How can a binder cover exposed hydrophobic side chains without stranding the charges and backbone groups that lie among them? That is the problem posed by this patch of helices and loops on a type II toxin-antitoxin system VapC family toxin from a Planctomycetaceae bacterium.

Target sequence: MSGSPPVGDPGAHVTPSAPSAPSALPQILVPDACMGVKWFVPETDAADARRLLAPRFSLHVPTSFFTESASVLQRKVAVDGTLSEADGLAAFQLLRTVPVTVHPTTPLLEAASRIGVRYRRPVYDSLYLVLASSLGGRVVTADKRLYHGAHGGPLDFLVLWVTDPL

Starting nanobody (VHH): QVQLQESGGGLVQAGGSLRLSCAAAGRTSGIYLRGWFRQAPGKEREFVGTMLWEYDRTYYADSVKGRFIISRDNAKNTVYLQMNSLKPEDTAVYYCAAIDDSVVGGRYRWYWGQGTQVTVSS

This is the structural model for those sequences.
């Protein structure tokens, strides 16, 4: 607390400071579409997904996040029957109001294609991973294919599961 | 089960103000979001604004930003919509909504009030 230096930085020990809040820069997270839907559709792990809405996080998404989120909601309405048409529209309207930084997909596509070929992952999953890598952040997901495609391999440092500590 | 009751609607001149209230009753412990939607005749229901309960964060539709303010009174279990600088385009039935965190049987729980009419005359 008061006067505590940052761990792992010898230079920080030369200027102890008063107690204050933790390091102030917002932590960068890249939620995928399943996380965004969980914010407003109370399904499995929805409460854990809502942790991302805390003010300490800076949320970033590729443009395709919104197309994918609309597709997830449409499936819940039209295929699964777990969501009424009116409630699906309401959930999507709410999703669009969350303050996220939206990144165009075009500058990401070449890198996402190369990552997809190298690590044998779908391009749309690779878009999230490339964005997180470029920002020094991490993808948060409840999609088992995205998570297990990265977890335990060379991209492990880029991915968090929906219930992981943030 | 949650019951939502809106009040405070009425007739107001353009440029005027009106405050809507939405009281919640019943089992409310799982409610994490309360908000407002509206529906004008012949149009689809549209989002107006919402409050995420845990973080006191409010979100608004672009058409009402800067004019409408959501607030709450926890003691009364009530959410308010303060509507300022009203325009004829704001004329609609206003609905209170709430989302329950309890997932049972694979369907989520949205609750809706019966609506209150707001009419803005030119």
């Amino acid at each position: 607390m008061s006067g505590s230096p940052p761990v792992g930085d010898p230079g920080a020990h030369v200027t102890p400071s008063a107690p204050s809040a933790p390091s102030a820069l917002p932590q960068i997270l890249v939620p995928d579409a399943c996380m965004g839907v969980k914010w407003f559709v109370p399904e499995t792990d929805a409460a854990d997904a809502r942790r991302l809405l805390a003010p300490r996080f800076s949320l970033h998404v590729p443009t395709s996040f919104f197309t994918e989120s609309a597709s997830v909601l449409q499936r819940k309405v039209a295929v699964d029957g777990t969501l009424s048409e009116a409630d699906g529209l309401a959930a999507f309207q709410l999703l669009r109001t969350v303050p996220v930084t939206v990144h165009p997909t075009t500058p990401l596509l070449e890198a996402a294609s190369r990552i997809g070929v190298r690590y044998r992952r779908p391009v749309y999953d690779s878009l999230y991973l490339v964005l997180a890598s470029s920002l020094g952040g991490r993808v948060v997901t409840a999609d088992k294919r995205l998570y297990h495609g990265a977890h335990g391999g060379p991209l492990d440092f880029l991915v968090l599961w929906v219930t992981d500590p943030l | 089960q949650v019951q939502l009751q809106e009040s405070g609607g009425g007739l107001v001149q353009a440029g005027g103000s009106l405050r809507l209230s939405c009281a919640a009753a019943g089992r409310t412990s799982g409610i994490y979001l309360r908000g407002w939607f509206r529906q004008a005749p012949g149009k689809e229901r549209e989002f107006v604004g919402t409050m995420l309960w845990e973080y006191d964060r409010t979100y608004y539709a672009d058409s009402v930003k800067g004019r409408f303010i959501i607030s709450r009174d926890n003691a009364k279990n009530t959410v308010y919509l303060q509507m300022n600088s009203l325009k004829p385009e704001d004329t609609a039935v206003y609905y209170c909504a709430a989302i329950d965190d309890s997932v049972v049987g694979g369907r989520y729980r949205w609750y809706w009030g019966q609506g209150t009419q707001v009419t803005v005359s030119s």

Residues are numbered sequentially along each chain, not by an antibody scheme. All structures and binding outcomes here are predictions, with no experimental measurements behind them. Each mutant is compared with the parent sequence, meaning the best design up to that point.

What happens when R57K exchanges one positive side chain for another in CDR2?

Result: Predicted binding is about the same, and the parent sequence stays. Binder R57 hydrogen-bonds to the backbone of target L53, whereas lysine finds no lasting partner, so that bond appears dispensable.

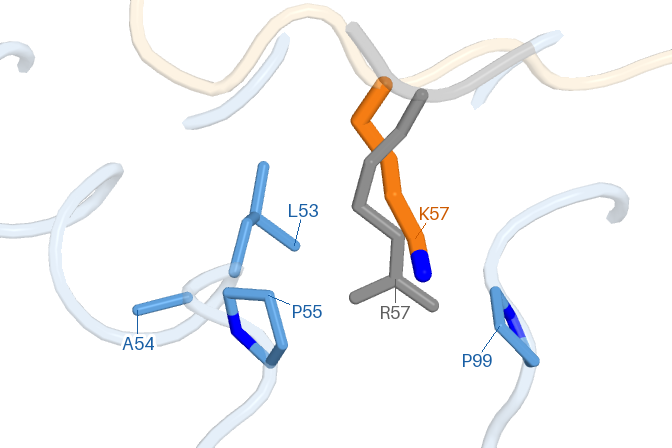
R57K near target L53, A54, P55 and P99, with the old side chain gray, the new one orange and target residues blue. Here and below, any dashes link polar atoms that lie close in one sampled model; the discussion ignores those that don't recur across predictions.

How does Y55F, which removes a hydroxyl from CDR2, fare?

Result: The mutant underperforms in silico and is set aside. Binder Y55 lies against target L53, A54 and P55. The phenylalanine mutant cannot be placed reliably, so contacts do not explain the loss.

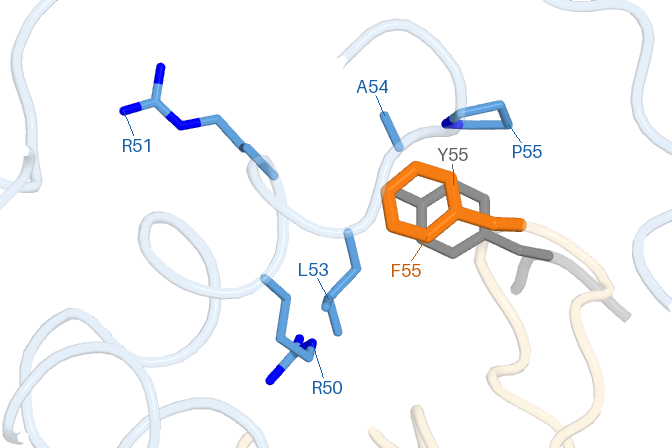
Y55F beside target R50, R51, L53, A54 and P55.

What does the longer, charged side chain of T50R do in CDR2?

Result: It is predicted to improve binding and enters the parent sequence. Threonine touches only target L94. Arginine keeps that contact and reaches target T97, resting against it and hydrogen-bonding to its backbone and side chain. These gains apparently outweigh the loss of binder F47's backbone bond to target Q93 and binder Y59's contact with target P99.

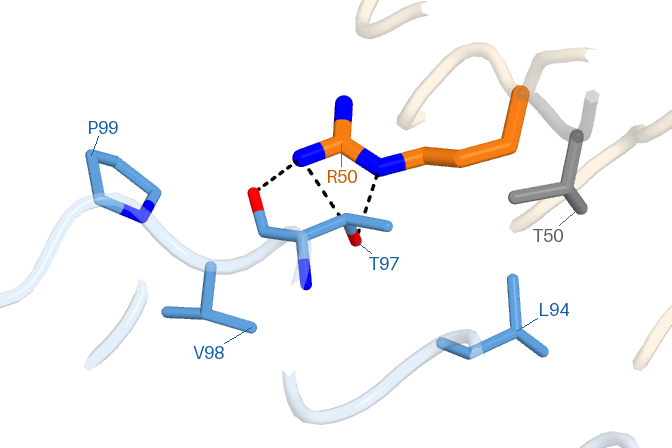
T50R with target L94, T97, V98 and P99.

What follows when Y59L replaces a CDR2 ring with a branched hydrocarbon?

Result: This mutant is expected to be a weaker binder, so tyrosine stays. Both side chains lean on target T97, and the contacts leave the difference unexplained.

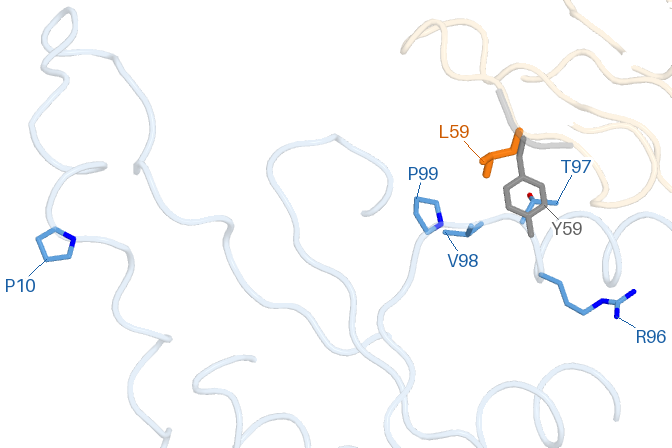
Y59L near target R96, T97, V98 and P99.

In CDR3, how does the smaller ring of Y108H compare?

Result: The mutant is level with the parent sequence in silico and is not kept. Binder Y108 contacts target V41, P42 and L83 and hydrogen-bonds to target D87, while histidine holds no persistent contact. The tyrosine's interactions seem to bring little net benefit.

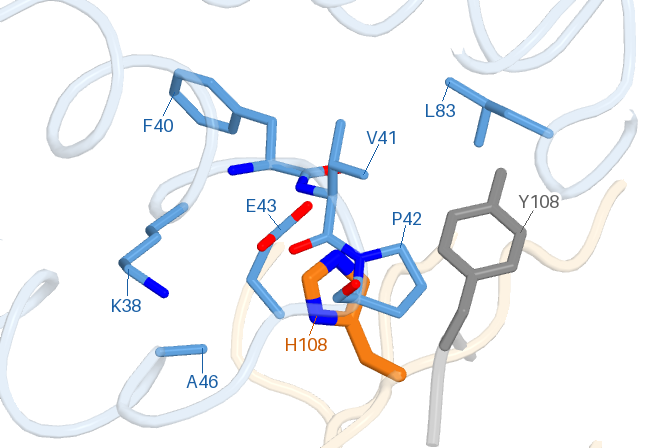
Y108H among target F40, V41, P42, E43 and L83.

What comes of W110Y, which trades indole for phenol in CDR3?

Result: The mutant outperforms the parent sequence by a wide margin in silico and replaces it. Both residues hydrogen-bond to the backbone of target F40 and sit against target D87 and A91. Tyrosine adds packing against target F40 and gives up A90 and L94. A plausible reading is that the smaller ring delivers its hydrogen-bond donor with a more comfortable fit.

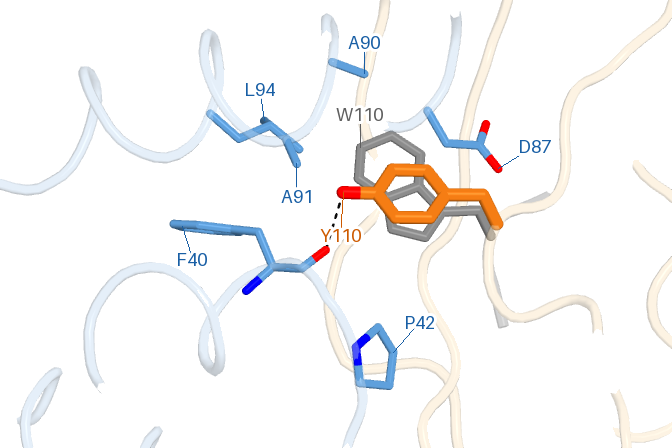
W110Y with target F40, P42, D87, A90, A91 and L94.

Back in CDR2, what does the small amide of Y59N change?

Result: Binding is predicted to be essentially unchanged, and Y59 remains. Asparagine still touches target T97 and adds a hydrogen bond to its backbone. That bond may make up for the missing ring in a way that leucine cannot.

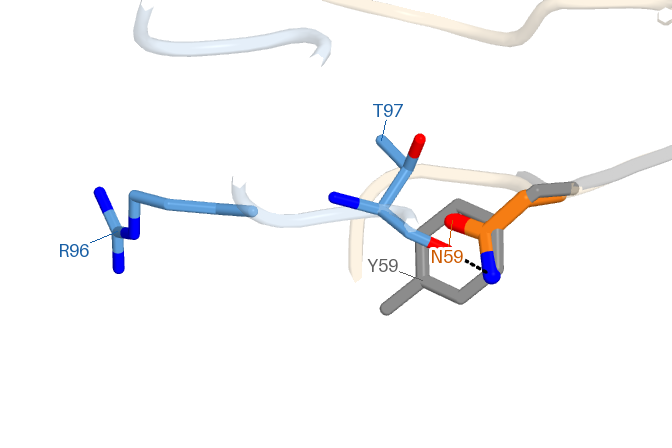
Y59N beside target R96 and T97.

Does moving a side-chain branch, as I99L does in CDR3, matter?

Result: The computed outcome is a tie, so isoleucine stays. Binder I99 touches target F40 and P42, while leucine keeps only F40, and binder Y32 loses its bond to the target W39 backbone. In possible compensation, binder Y108 meets target E43, and binder Y110 gains contact with target A90 and a bond to the A91 backbone.

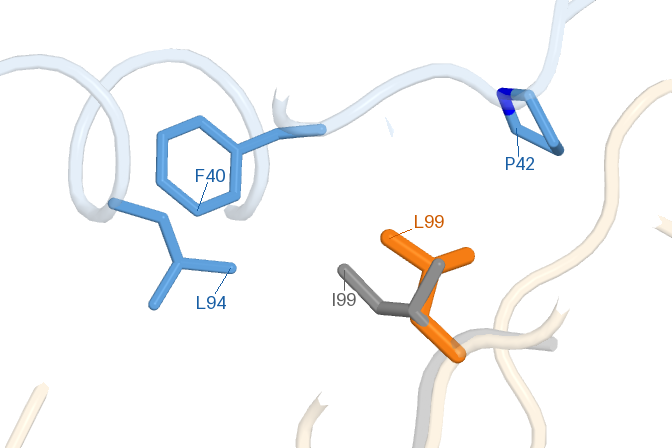
I99L near target F40, P42 and L94.

What is the effect of R109W, which puts a broad ring in place of a CDR3 charge?

Result: The mutant is expected to bind about as well as the parent sequence and is not adopted. Arginine only grazes target P42. Tryptophan lies against target V41 and P42 and bonds to the P42 backbone, but the added contact brings no evident advantage.

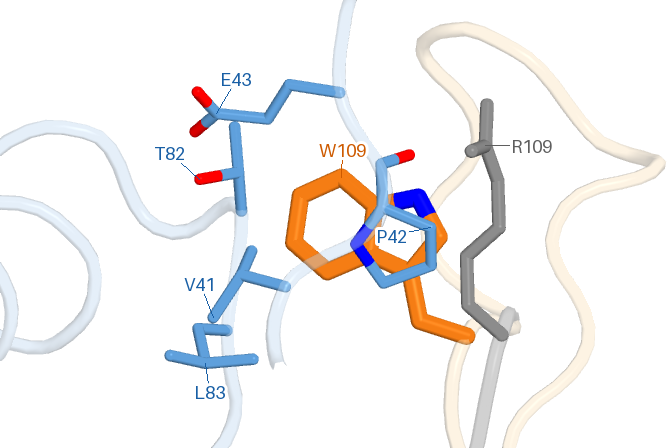
R109W with target V41, P42, E43, T82 and L83.

And how does R109L, an aliphatic choice at the same position, fare?

Result: It makes no appreciable difference in silico, and arginine remains. Leucine merely brushes target D87. Binder Y108 gains contact with target E43 and a backbone bond to T82, and the backbone of binder Y110 bonds to target D87. Meanwhile binder Y32, I99 and Y110 lose, respectively, the bond to target W39 and packing against P42 and F40. The shifts may cancel.

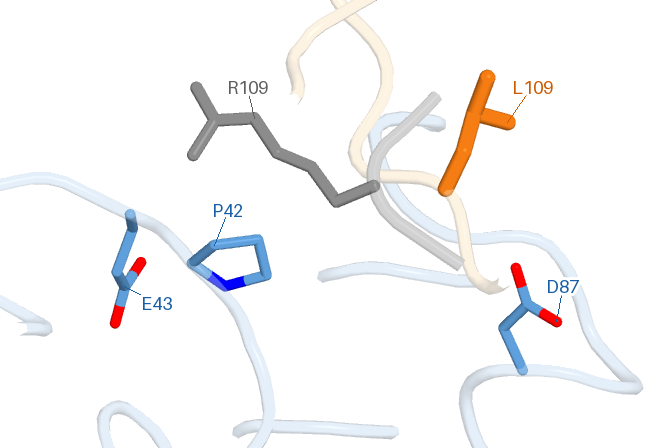
R109L near target P42, E43 and D87.

What happens when Y110L removes both ring and hydroxyl from this CDR3 position?

Result: The mutation is predicted to impair binding and is dropped. Leucine touches target D87 and bonds to it through its own backbone, but loses tyrosine's bond to the target F40 backbone and its packing against F40 and A91. Tryptophan and tyrosine both make that bond, suggesting that this position suits an aromatic side chain bearing a donor.

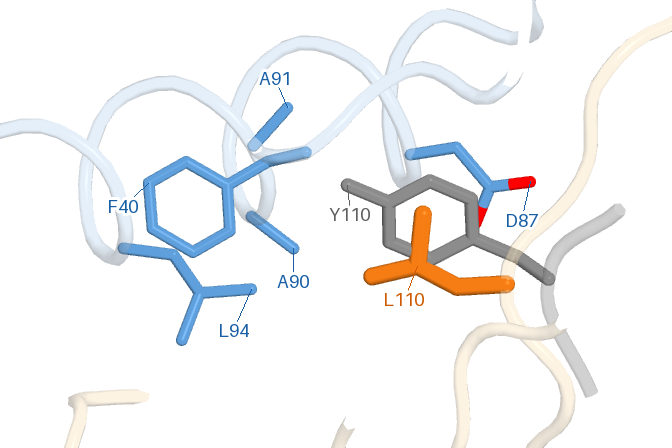
Y110L among target F40, D87, A90, A91 and L94.

How does CDR3 respond to Y108S, which keeps a hydroxyl on a much shorter side chain?

Result: The mutant is expected to be a stronger binder and becomes the parent sequence. Since W110Y, binder Y108 only skims target D87. Serine nestles against target P42, hydrogen-bonds to its backbone, and pairs backbone to backbone with target T82. Binder V103 now reaches target P42 too, while binder Y110 exchanges packing against target F40 for A90 and bonds through its backbone to D87. The small residue probably lets the loop settle closer.

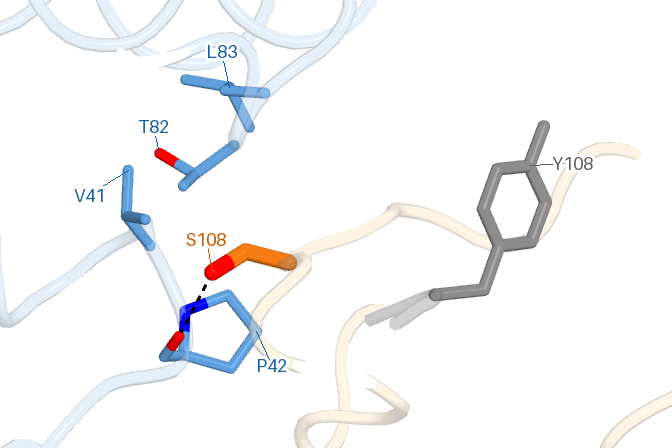
Y108S, with the old binder laid onto the new pose, near target V41, P42, T82 and L83.

What does R107Y do next door in CDR3?

Result: It underperforms in silico, so arginine is retained. Binder R107 hydrogen-bonds to the backbone of target G81, whereas tyrosine hardly reaches target T82. Binder S108 shifts from target P42 to D87, and binder V103 also leaves P42, although binder R109 picks it up. Arginine's long, flexible donor may help hold the loop in register.

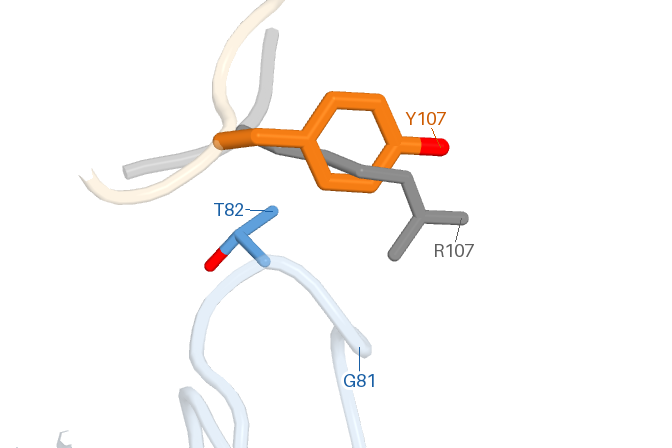
R107Y beside target G81 and T82.

In CDR1, what follows from Y32Q, which swaps a ring for a flexible amide?

Result: This mutation is predicted to impair binding severely and is discarded. Binder Y32 bonds to the backbone of target W39 and rests against target R50, but glutamine sustains neither interaction. Glutamine can also donate hydrogen bonds, so the ring's reach, rigidity and packing surface are probably what it lacks.

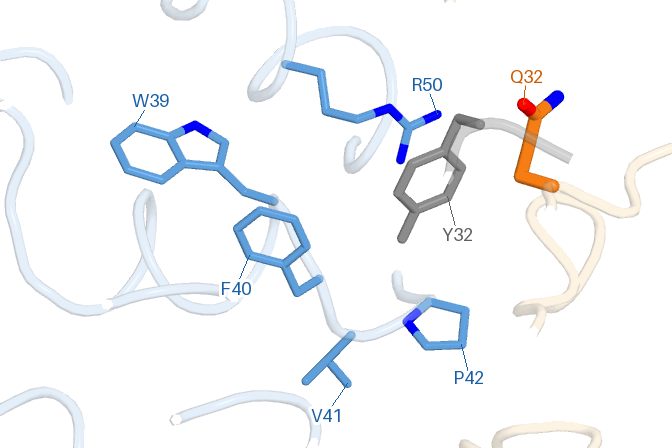
Y32Q with target W39, F40, V41, P42 and R50.

How does Y55M, a flexible nonpolar replacement in CDR2, compare?

Result: Predicted binding holds steady, and the parent sequence is unchanged. Methionine keeps the contact with target L53 but not A54 or P55, while binder F47 regains its backbone bond to target Q93. Methionine has no hydroxyl, so the earlier Y55F outcome cannot simply mean that one is required.

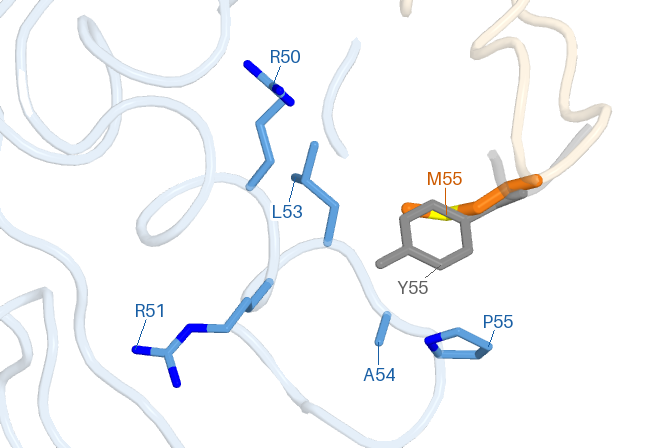
Y55M beside target R50, R51, L53, A54 and P55.

What comes of I99F, which enlarges a hydrophobic side chain in CDR3?

Result: The mutant is expected to be a far weaker binder and is not kept. Isoleucine here touches target P42, while phenylalanine spans F40, V41 and P42, and binder D101 gains target A46. However, binder V103 loses target P42, and binder S108 and Y110 lose their bonds to the backbones of target P42 and A91, respectively. The extra bulk seems to dislodge its neighbors.

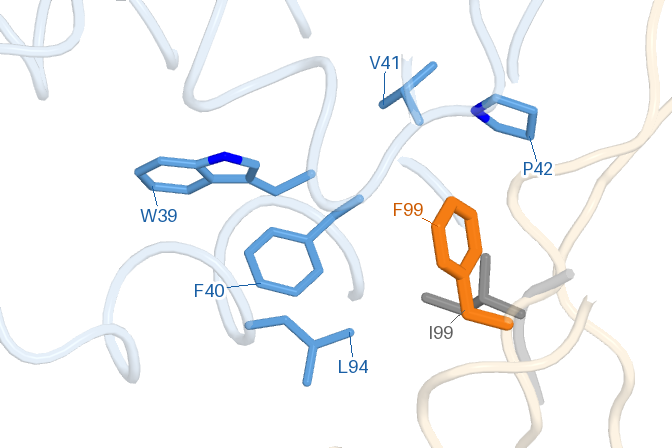
I99F among target W39, F40, V41, P42 and L94.

The best design overall is T50R+Y108S+W110Y, which far outperforms the starting nanobody in silico and has a confidently modelled interface.

Final sequence: QVQLQESGGGLVQAGGSLRLSCAAAGRTSGIYLRGWFRQAPGKEREFVGRMLWEYDRTYYADSVKGRFIISRDNAKNTVYLQMNSLKPEDTAVYYCAAIDDSVVGGRSRYYWGQGTQVTVSS

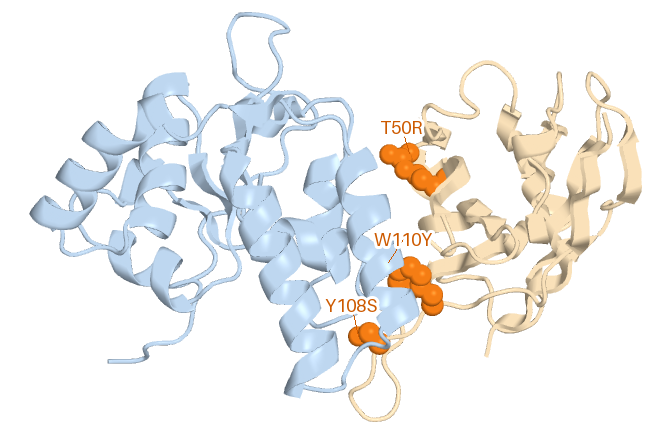
The final complex, with the target pale blue, the binder pale orange and the side chains of T50R+Y108S+W110Y as orange spheres.

For this target, the predictions favor hydrophobic packing combined with well-placed hydrogen bonds to exposed backbone. Binder L33, F37, F47 and W112 cover the surface around target F40, A90 and L94, and binder D101 forms a salt bridge with target R50, though no mutant tests these residues. Among the tested positions, the favored binder residues are tyrosine at 32 for the target W39 backbone, arginine at 50 for target T97, arginine at 107 for the target G81 backbone, a small serine at 108 beside target P42, and tyrosine at 110 between target F40 and A91.

Binder positions 57 and 109 tolerate the replacements tried, while 55 accepts methionine, 59 asparagine and 99 leucine. The predictions argue against phenylalanine at 55 or 99, leucine at 59 or 110, glutamine at 32 and tyrosine at 107. Here a larger side chain or a wider footprint is no guarantee of better predicted binding, especially when it costs neighboring residues their hydrogen bonds.